Interviewer: The target is a DUF1877 family protein from Chloroflexota, possibly a single domain of it.

Target sequence: MFTLHLETDTGQPCPYWFTETDSKLLCNYVFFEHLWQTGNDPDVIGMLKEHFGLDVEPMLKVASEDLRLEDWLAEGYGDEVEWHKQMEMNRAAWQFPQELVQCLQAFIQALDNSPDVFSRLDDSESYFLEGYFKQDLVDLLRMVEWARDSGVRYVRLSMG

Starting design, an 87-residue minibinder: SYKMRMKVFKQLQLLAFKLKETDDKEEEKAILEKIMDVLLEFRRYIEENDAEEDDVEFFEFNKKQFLKLVKKYEEKFGVEFPKEPLN

Modelled complex:
């Protein structure tokens, strides 16, 4: 698995972390499952977006590791065209902390107001049914609020 | 290993993007075949090396997502995709 973590434009390390899943399941459901989505069948995040009318894009802007081209080629991650595409996606993932704060707050409030929203899922979705998803959002919100309050101008979600 | 998972991820990401850009039956089939080849190569890596729990979990997650894509492809075009190598 990969983890989802918060980067800051200052490189200042965040003193908080995830309390339950180490963000592994959040990374799966925010980034990887959405990556695989095709057609009109929404993933769980897409279902929640539609159900609550939420702007989820700040959570979906996920970077992966910035690498120099020579390191990218040496690791065998792809060719130079693919490297340029990834670096552009990484650059585009930077956002104001308040954008991500507002997204997370709206999502958490919607879940608080509709505690039965996950009753439509089958029992195999324990990440959602047992409240781990909501807890991961709460933990991430704390991290982004710390960045905002510490004077960080830009944050980026990154997988790694 | 982390490096192997990242390499597999980059290959899958590229193929997922290409799949979203096409509605052609034969092109979709070719892309799905490439995705399966990436997954089979990663499974061989896991079987032949001192794999981490994170490697196995990453494989199983992406296998599950791939089989969902195959089912959608079969329904869309009314055909069967040969996925038996992953079984």
């Amino acid at each position: 698995m990969f983890t989802l973590h918060l980067e800051t434009d200052t490189g200042q390390p965040c003193p908080y972390w995830f309390t339950e899943t180490d963000s592994k399941l959040l990374c799966n459901y925010v980034f990887f499952e959405h990556l695989w989505q095709t057609g009109n069948d929404p993933d769980v995040i897409g279902m929640l977006k539609e159900h609550f009318g939420l702007d989820v894009e700040p959570m979906l802007k996920v970077a992966s590791e910035d690498l120099r081209l020579e390191d990218w080629l040496a690791e065998g991650y792809g060719d130079e065209v693919e490297w340029h595409k990834q670096m552009e996606m990484n650059r585009a993932a930077w956002q104001f902390p308040q954008e991500l704060v507002q997204c997370l707050q709206a999502f958490i409030q919607a879940l608080d107001n509709s505690p039965d929203v996950f009753s439509r899922l089958d029992d195999s979705e324990s990440y959602f049914l047992e409240g781990y998803f909501k807890q991961d959002l709460v933990d991430l919100l704390r991290m982004v609020e710390w960045a905002r309050d510490s004077g960080v101008r830009y944050v980026r979600l990154s997988m790694g | 290993s982390y490096k192997m998972r990242m390499k597999v991820f980059k290959q899958l990401q590229l193929l997922a993007f290409k799949l979203k850009e096409t509605d052609d039956k034969e092109e979709e089939k070719a892309i799905l075949e490439k995705i399966m080849d990436v997954l089979l190569e990663f499974r061989r890596y896991i079987e032949e090396n001192d794999a981490e729990e994170d490697d196995v979990e990453f494989f199983e997650f992406n296998k599950k997502q791939f089989l969902k894509l195959v089912k959608k492809y079969e329904e869309k075009f009314g055909v069967e995709f040969p996925k038996e190598p992953l079984n």

How does the binder sit?

Designer: Mainly on its first and third helices. The first runs from the target's Phe2 past Phe32 and Leu35 to Met89, and also reaches target Ser64, Tyr77 and Gln86. The third lies along the target's Met1, Phe32, Trp36 and Asp41. All structures and outcomes here are computed, not measured.

Interviewer: The first trial makes two binder replacements, Y2V and A16G. What do the original residues touch?

Designer: Tyr2 rests on target Phe2 and Gly160, and Ala16 on target Leu35 and Trp36. The pair ranks lower, so the starting design remains the current lead. Val2 reaches only Phe2, and Gly16 has no lasting contact. Either loss could matter, as could glycine's tendency to loosen a helix.

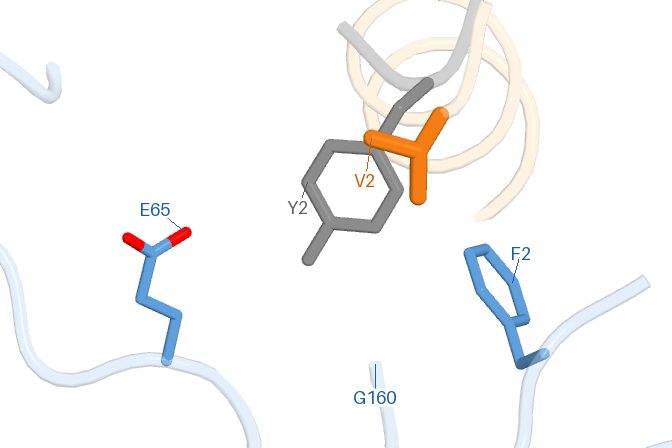
Y2V near target Phe2 and Gly160, with the old side chain gray, the new one orange and target residues blue. Each close-up shows one of several predicted models, with close polar atoms joined by dashes; some don't hold up in repeat predictions, and the text doesn't count them.

Interviewer: What about K20R?

Designer: Lys20 hydrogen-bonds to the backbone of target Leu35. With arginine, the ranking is about the same, and lysine stays. Arg20 adds backbone bonds to target His34 and Gln37, but these may gain little over bonds to water.

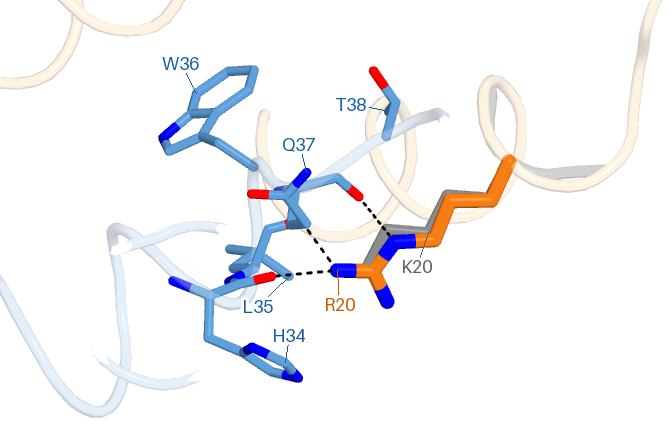
K20R beside target His34, Leu35 and Gln37.

Interviewer: And Y2H with F17L?

Designer: Tyr2 lies against target Phe2 and Gly160, while Phe17 covers target Leu35, Lys85 and Met89. The modelled interaction gets stronger, making this the current lead. His2 keeps both partners with a smaller ring, and Leu17 packs only on Met89. Binder Lys7 and Lys10 gain bonds to the target's backbone, which may help, but neither replacement can be credited alone.

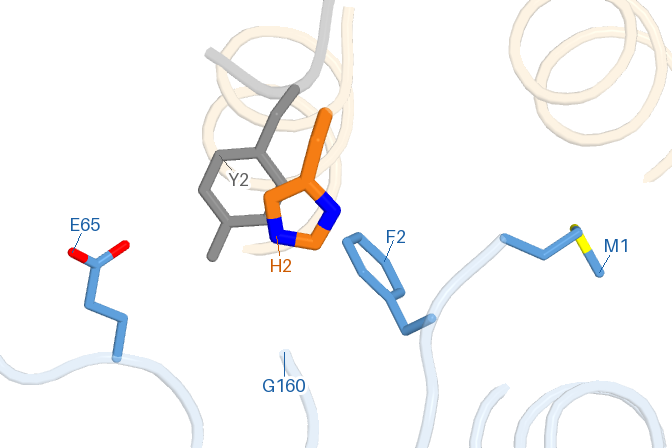
Y2H beside target Phe2 and Gly160.

Interviewer: What does L14A do?

Designer: Leu14 sits against target Trp72, Glu82 and Lys85. Shortening it weakens the modelled interaction, so leucine stays. Ala14 touches only Glu82, and the recently gained backbone bonds from binder Lys7 and Lys10 disappear. In this setting, leucine probably supplies useful packing.

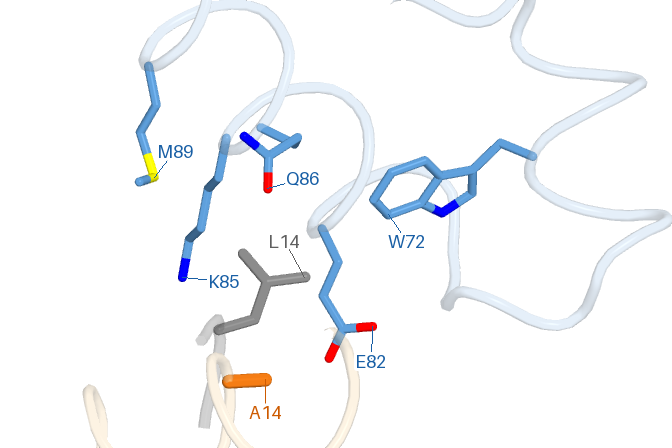
L14A facing target Trp72, Glu82 and Lys85.

Interviewer: How does A16L fare?

Designer: In the current lead, Ala16 touches just target Leu35. The replacement ranks higher and is carried forward. Leu16 spans target Leu35 and Trp36, and binder Phe66 now meets that tryptophan too. The larger nonpolar side chain likely fills space against this hydrophobic patch.

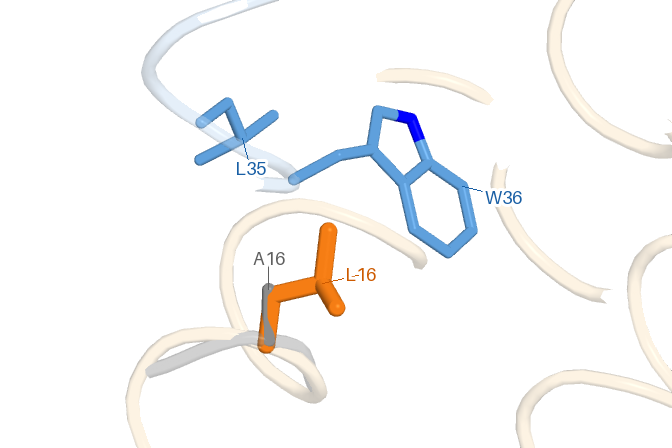
A16L next to target Leu35 and Trp36.

Interviewer: What happens when L14A, L17F and E57Q come together?

Designer: Leu14 packs on target Trp72, Glu82 and Lys85. Leu17 only grazes target Lys85 and Met89, as Glu57 does target Met1. The modelled interaction gets stronger, and all three enter the current lead. Ala14 retains only Glu82, but the restored Phe17 lies on Leu35 and Met89, and Gln57 on Met1. Binder Lys10 also gains a hydrogen bond to target Gln86. Since L14A alone ranks lower in an earlier lead, its partners may outweigh it, or its effect may depend on its neighbours.

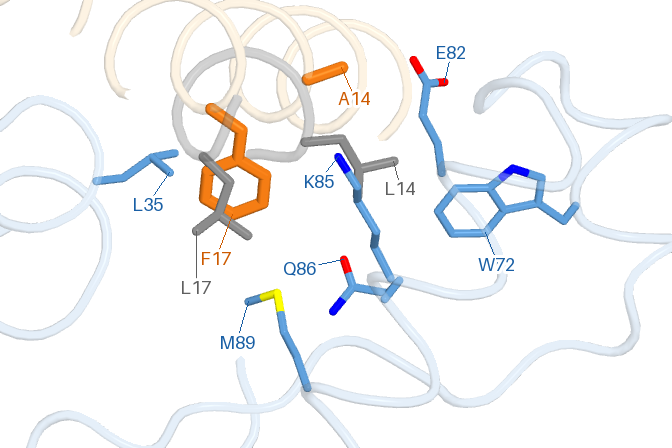
L14A and L17F near target Leu35, Glu82 and Met89.

Interviewer: Take R5F, L16Y and N62I.

Designer: Arg5 leans on target Phe2, Leu16 on target Leu35 and Trp36, and Asn62 both packs on and hydrogen-bonds to Trp36. This design ranks far lower and is set aside. Phe5 adds target Met1, but Tyr16 trades Leu35 for target Thr38, and Ile62 has no steady partner. Disruption around Trp36 is a plausible cause, though the replacements can't be separated.

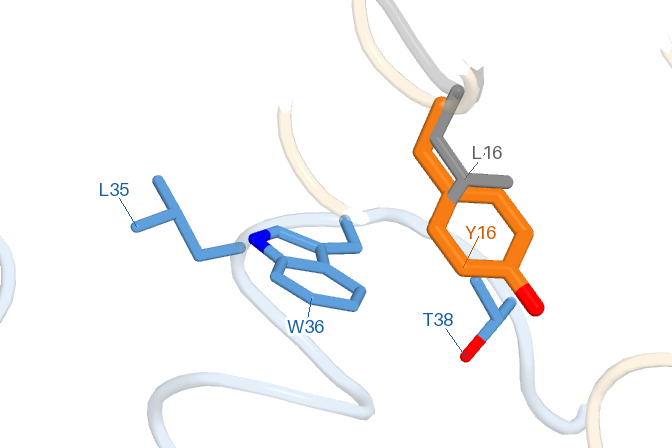
L16Y among target Leu35, Trp36 and Thr38.

Interviewer: What about L16S with F61S?

Designer: Leu16 covers target Leu35 and Trp36, and Phe61 lies across target Asn28, Phe32 and Glu33. The modelled interaction gets much weaker, so neither is kept. Ser16 touches only Trp36. Ser61 still meets Phe32 and hydrogen-bonds to Asn28, but these small polar residues probably leave too much hydrophobic surface uncovered.

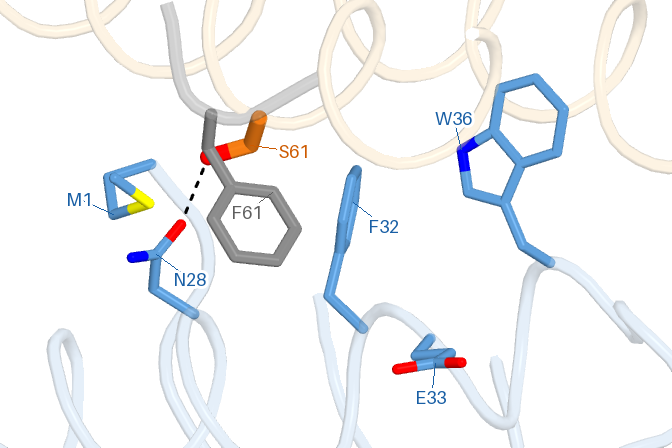
F61S beside target Asn28, Phe32 and Glu33.

Interviewer: And K10Y with F61M?

Designer: Lys10 hydrogen-bonds to target Ser64 and Gln86 and packs on target Trp72 and Tyr77. Phe61 rests on target Asn28, Phe32 and Glu33. The ranking is essentially unchanged, and the current lead stands. Tyr10 touches the same partners but loses the Gln86 bond, while Met61 keeps only Phe32. Both may be tolerated, or a gain at one may offset a loss at the other.

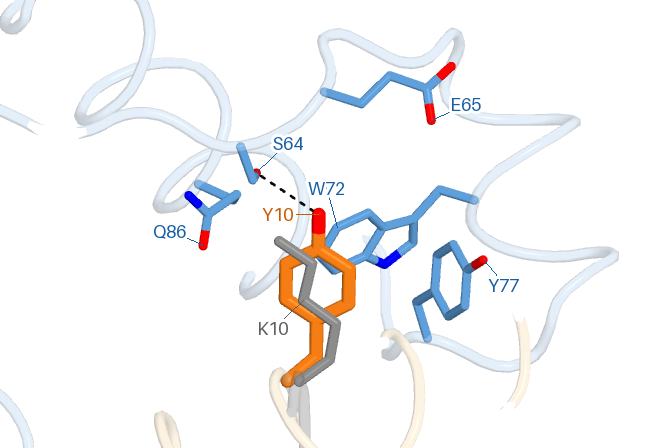
K10Y among target Ser64, Trp72, Tyr77 and Gln86.

Interviewer: What comes of F66I?

Designer: Phe66 packs against target Trp36. Isoleucine ranks lower and is dropped. It still touches Trp36, but binder Leu12 loses that contact, and binder Phe9 loses target Leu35 and Ser64. The ring may help hold the neighbouring helix in position.

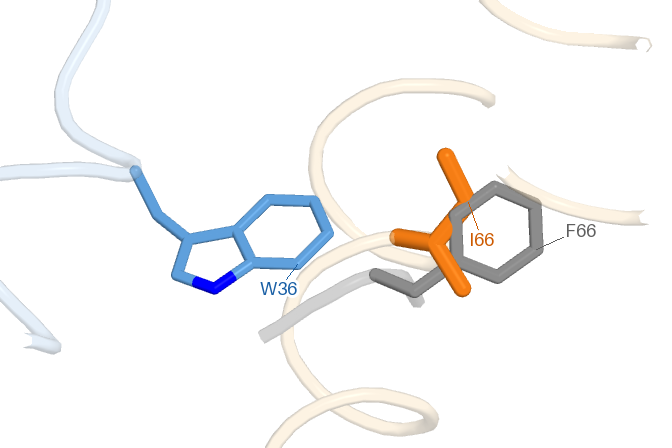
F66I beside target Trp36.

Interviewer: How about K68F and K72M?

Designer: Lys68 just brushes target Glu33, while Lys72 forms a salt bridge with target Asp41. Together the replacements weaken the modelled interaction, so both lysines stay. Phe68 packs on Asp41 and Met72 on target Asn40, but neither can pair with a charge. Losing that bridge may be the cost, although binder Lys64 gains one with target Asp123.

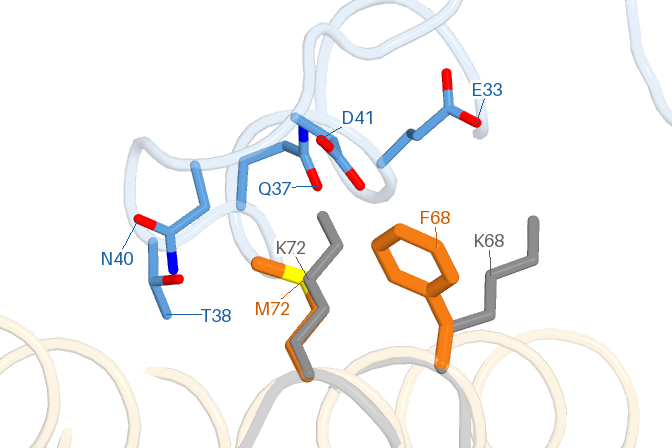
K68F and K72M near target Glu33, Asn40 and Asp41.

Interviewer: What does N62V do?

Designer: Asn62 lies against target Trp36 and hydrogen-bonds to it. The design ranks lower with valine, which is not retained. Val62 keeps the packing but has no side-chain group to accept a bond from the tryptophan's ring NH. This suggests the polar contact matters, consistent with the earlier trial containing isoleucine here.

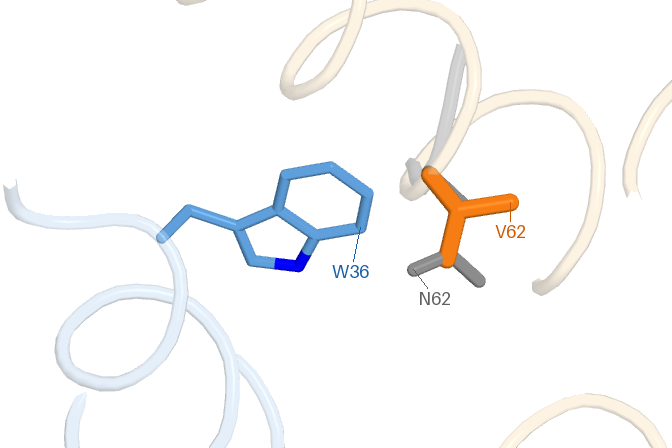
N62V beside target Trp36.

Interviewer: And K7G with Q13H?

Designer: Lys7 skims target Glu75, Gly76 and Tyr77. Gln13 packs on target Leu35 and hydrogen-bonds to target Gln86. The modelled interaction becomes much weaker, and the pair is discarded. His13 keeps both contacts and adds target Met89, while Gly7 only grazes Tyr77, so their own contacts hardly explain the drop. Glycine may destabilize the helix, or histidine may crowd binder Phe17, which loses Leu35.

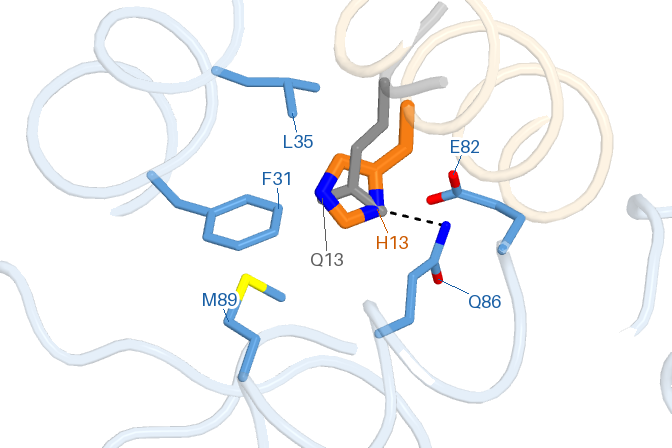
Q13H near target Leu35, Gln86 and Met89.

Interviewer: What about K3R, R5Y and F61Q?

Designer: Lys3 has a salt bridge to target Glu75, Arg5 touches target Phe2, and Phe61 covers target Asn28, Phe32 and Glu33. The combination ranks far lower, leaving the current lead in place. Arg3 keeps the bridge, and Tyr5 adds a bond to the backbone of target Met1. Gln61, however, leaves Phe32 and sits on target Asn28 and Tyr29. That lost hydrophobic contact is one suspect, but both trials with a ring at binder position 5 also rank far lower.

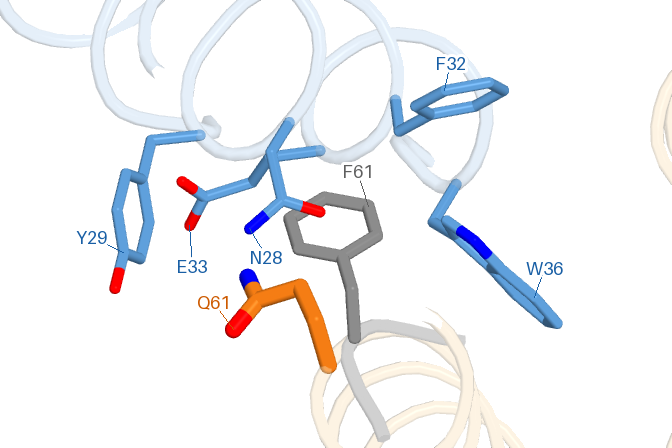
F61Q near target Asn28, Tyr29 and Phe32.

Interviewer: And F9Y, Q57E and F61K?

Designer: Phe9 nestles among target Phe2, Phe31, Phe32, Leu35, Ser64 and Met159. Gln57 touches target Met1, and Phe61 lies on target Asn28, Phe32 and Glu33. The modelled interaction gets weaker, so none is carried forward. Tyr9 loses Phe31 and Ser64, Glu57 keeps Met1, and Lys61 touches only Met1. Binder Asp54 also loses its backbone bond to Met1 and its salt bridge to target Lys24. A hydroxyl in a largely nonpolar pocket and the retreat from Phe32 could both contribute.

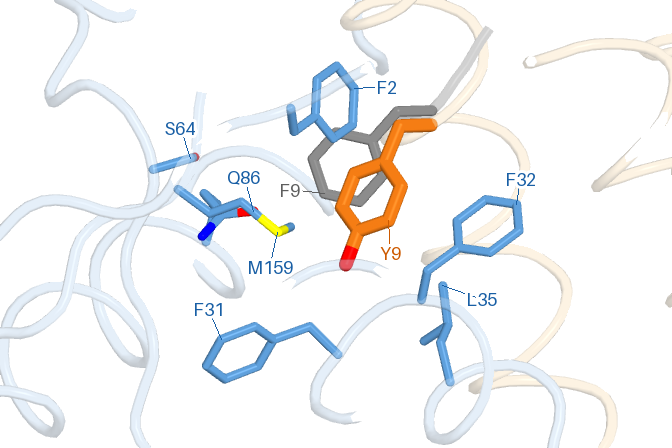
F9Y among target Phe2, Phe31, Phe32, Leu35 and Met159.

Interviewer: Which design ranks highest overall?

Designer: The one from the trial combining L14A, L17F and E57Q. It differs from the start by Y2H, L14A, A16L and E57Q, with Phe17 restored. It ranks far higher than the start and its interface is confidently predicted, though whether it really binds is unknown.

Final sequence: SHKMRMKVFKQLQALLFKLKETDDKEEEKAILEKIMDVLLEFRRYIEENDAEEDDVQFFEFNKKQFLKLVKKYEEKFGVEFPKEPLN

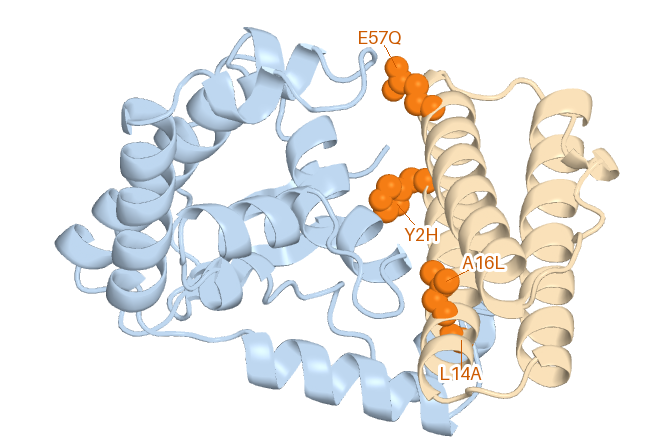
The final complex, with the target pale blue, the binder pale orange and the side chains that differ from the start as orange spheres.

Interviewer: So what does this target want from a binder?

Designer: The predictions favor nonpolar cover over the target's Phe2, Phe32, Leu35 and Trp36. On the binder, Phe9 fills the central pocket, with Phe58 and Phe61 on Phe32 and Phe17 bridging to target Met89. The clearest single replacements support leucine at 16, an aromatic ring at 66 and a hydrogen-bonding asparagine at 62, all against Trp36.

Around that core, the favored design places binder Lys10 and Gln13 at target Gln86, and binder Lys3, Asp54 and Lys72 opposite complementary charges. Position 14 depends on context, and arginine at 20 offers no predicted gain.

The predictions argue against shrinking position 16 or making 62 nonpolar. With less certainty, since these replacements come in groups, they also suggest avoiding glycine in the first helix, aromatic rings at 5 or 16, polar residues at 61, and giving up the salt bridge to target Asp41.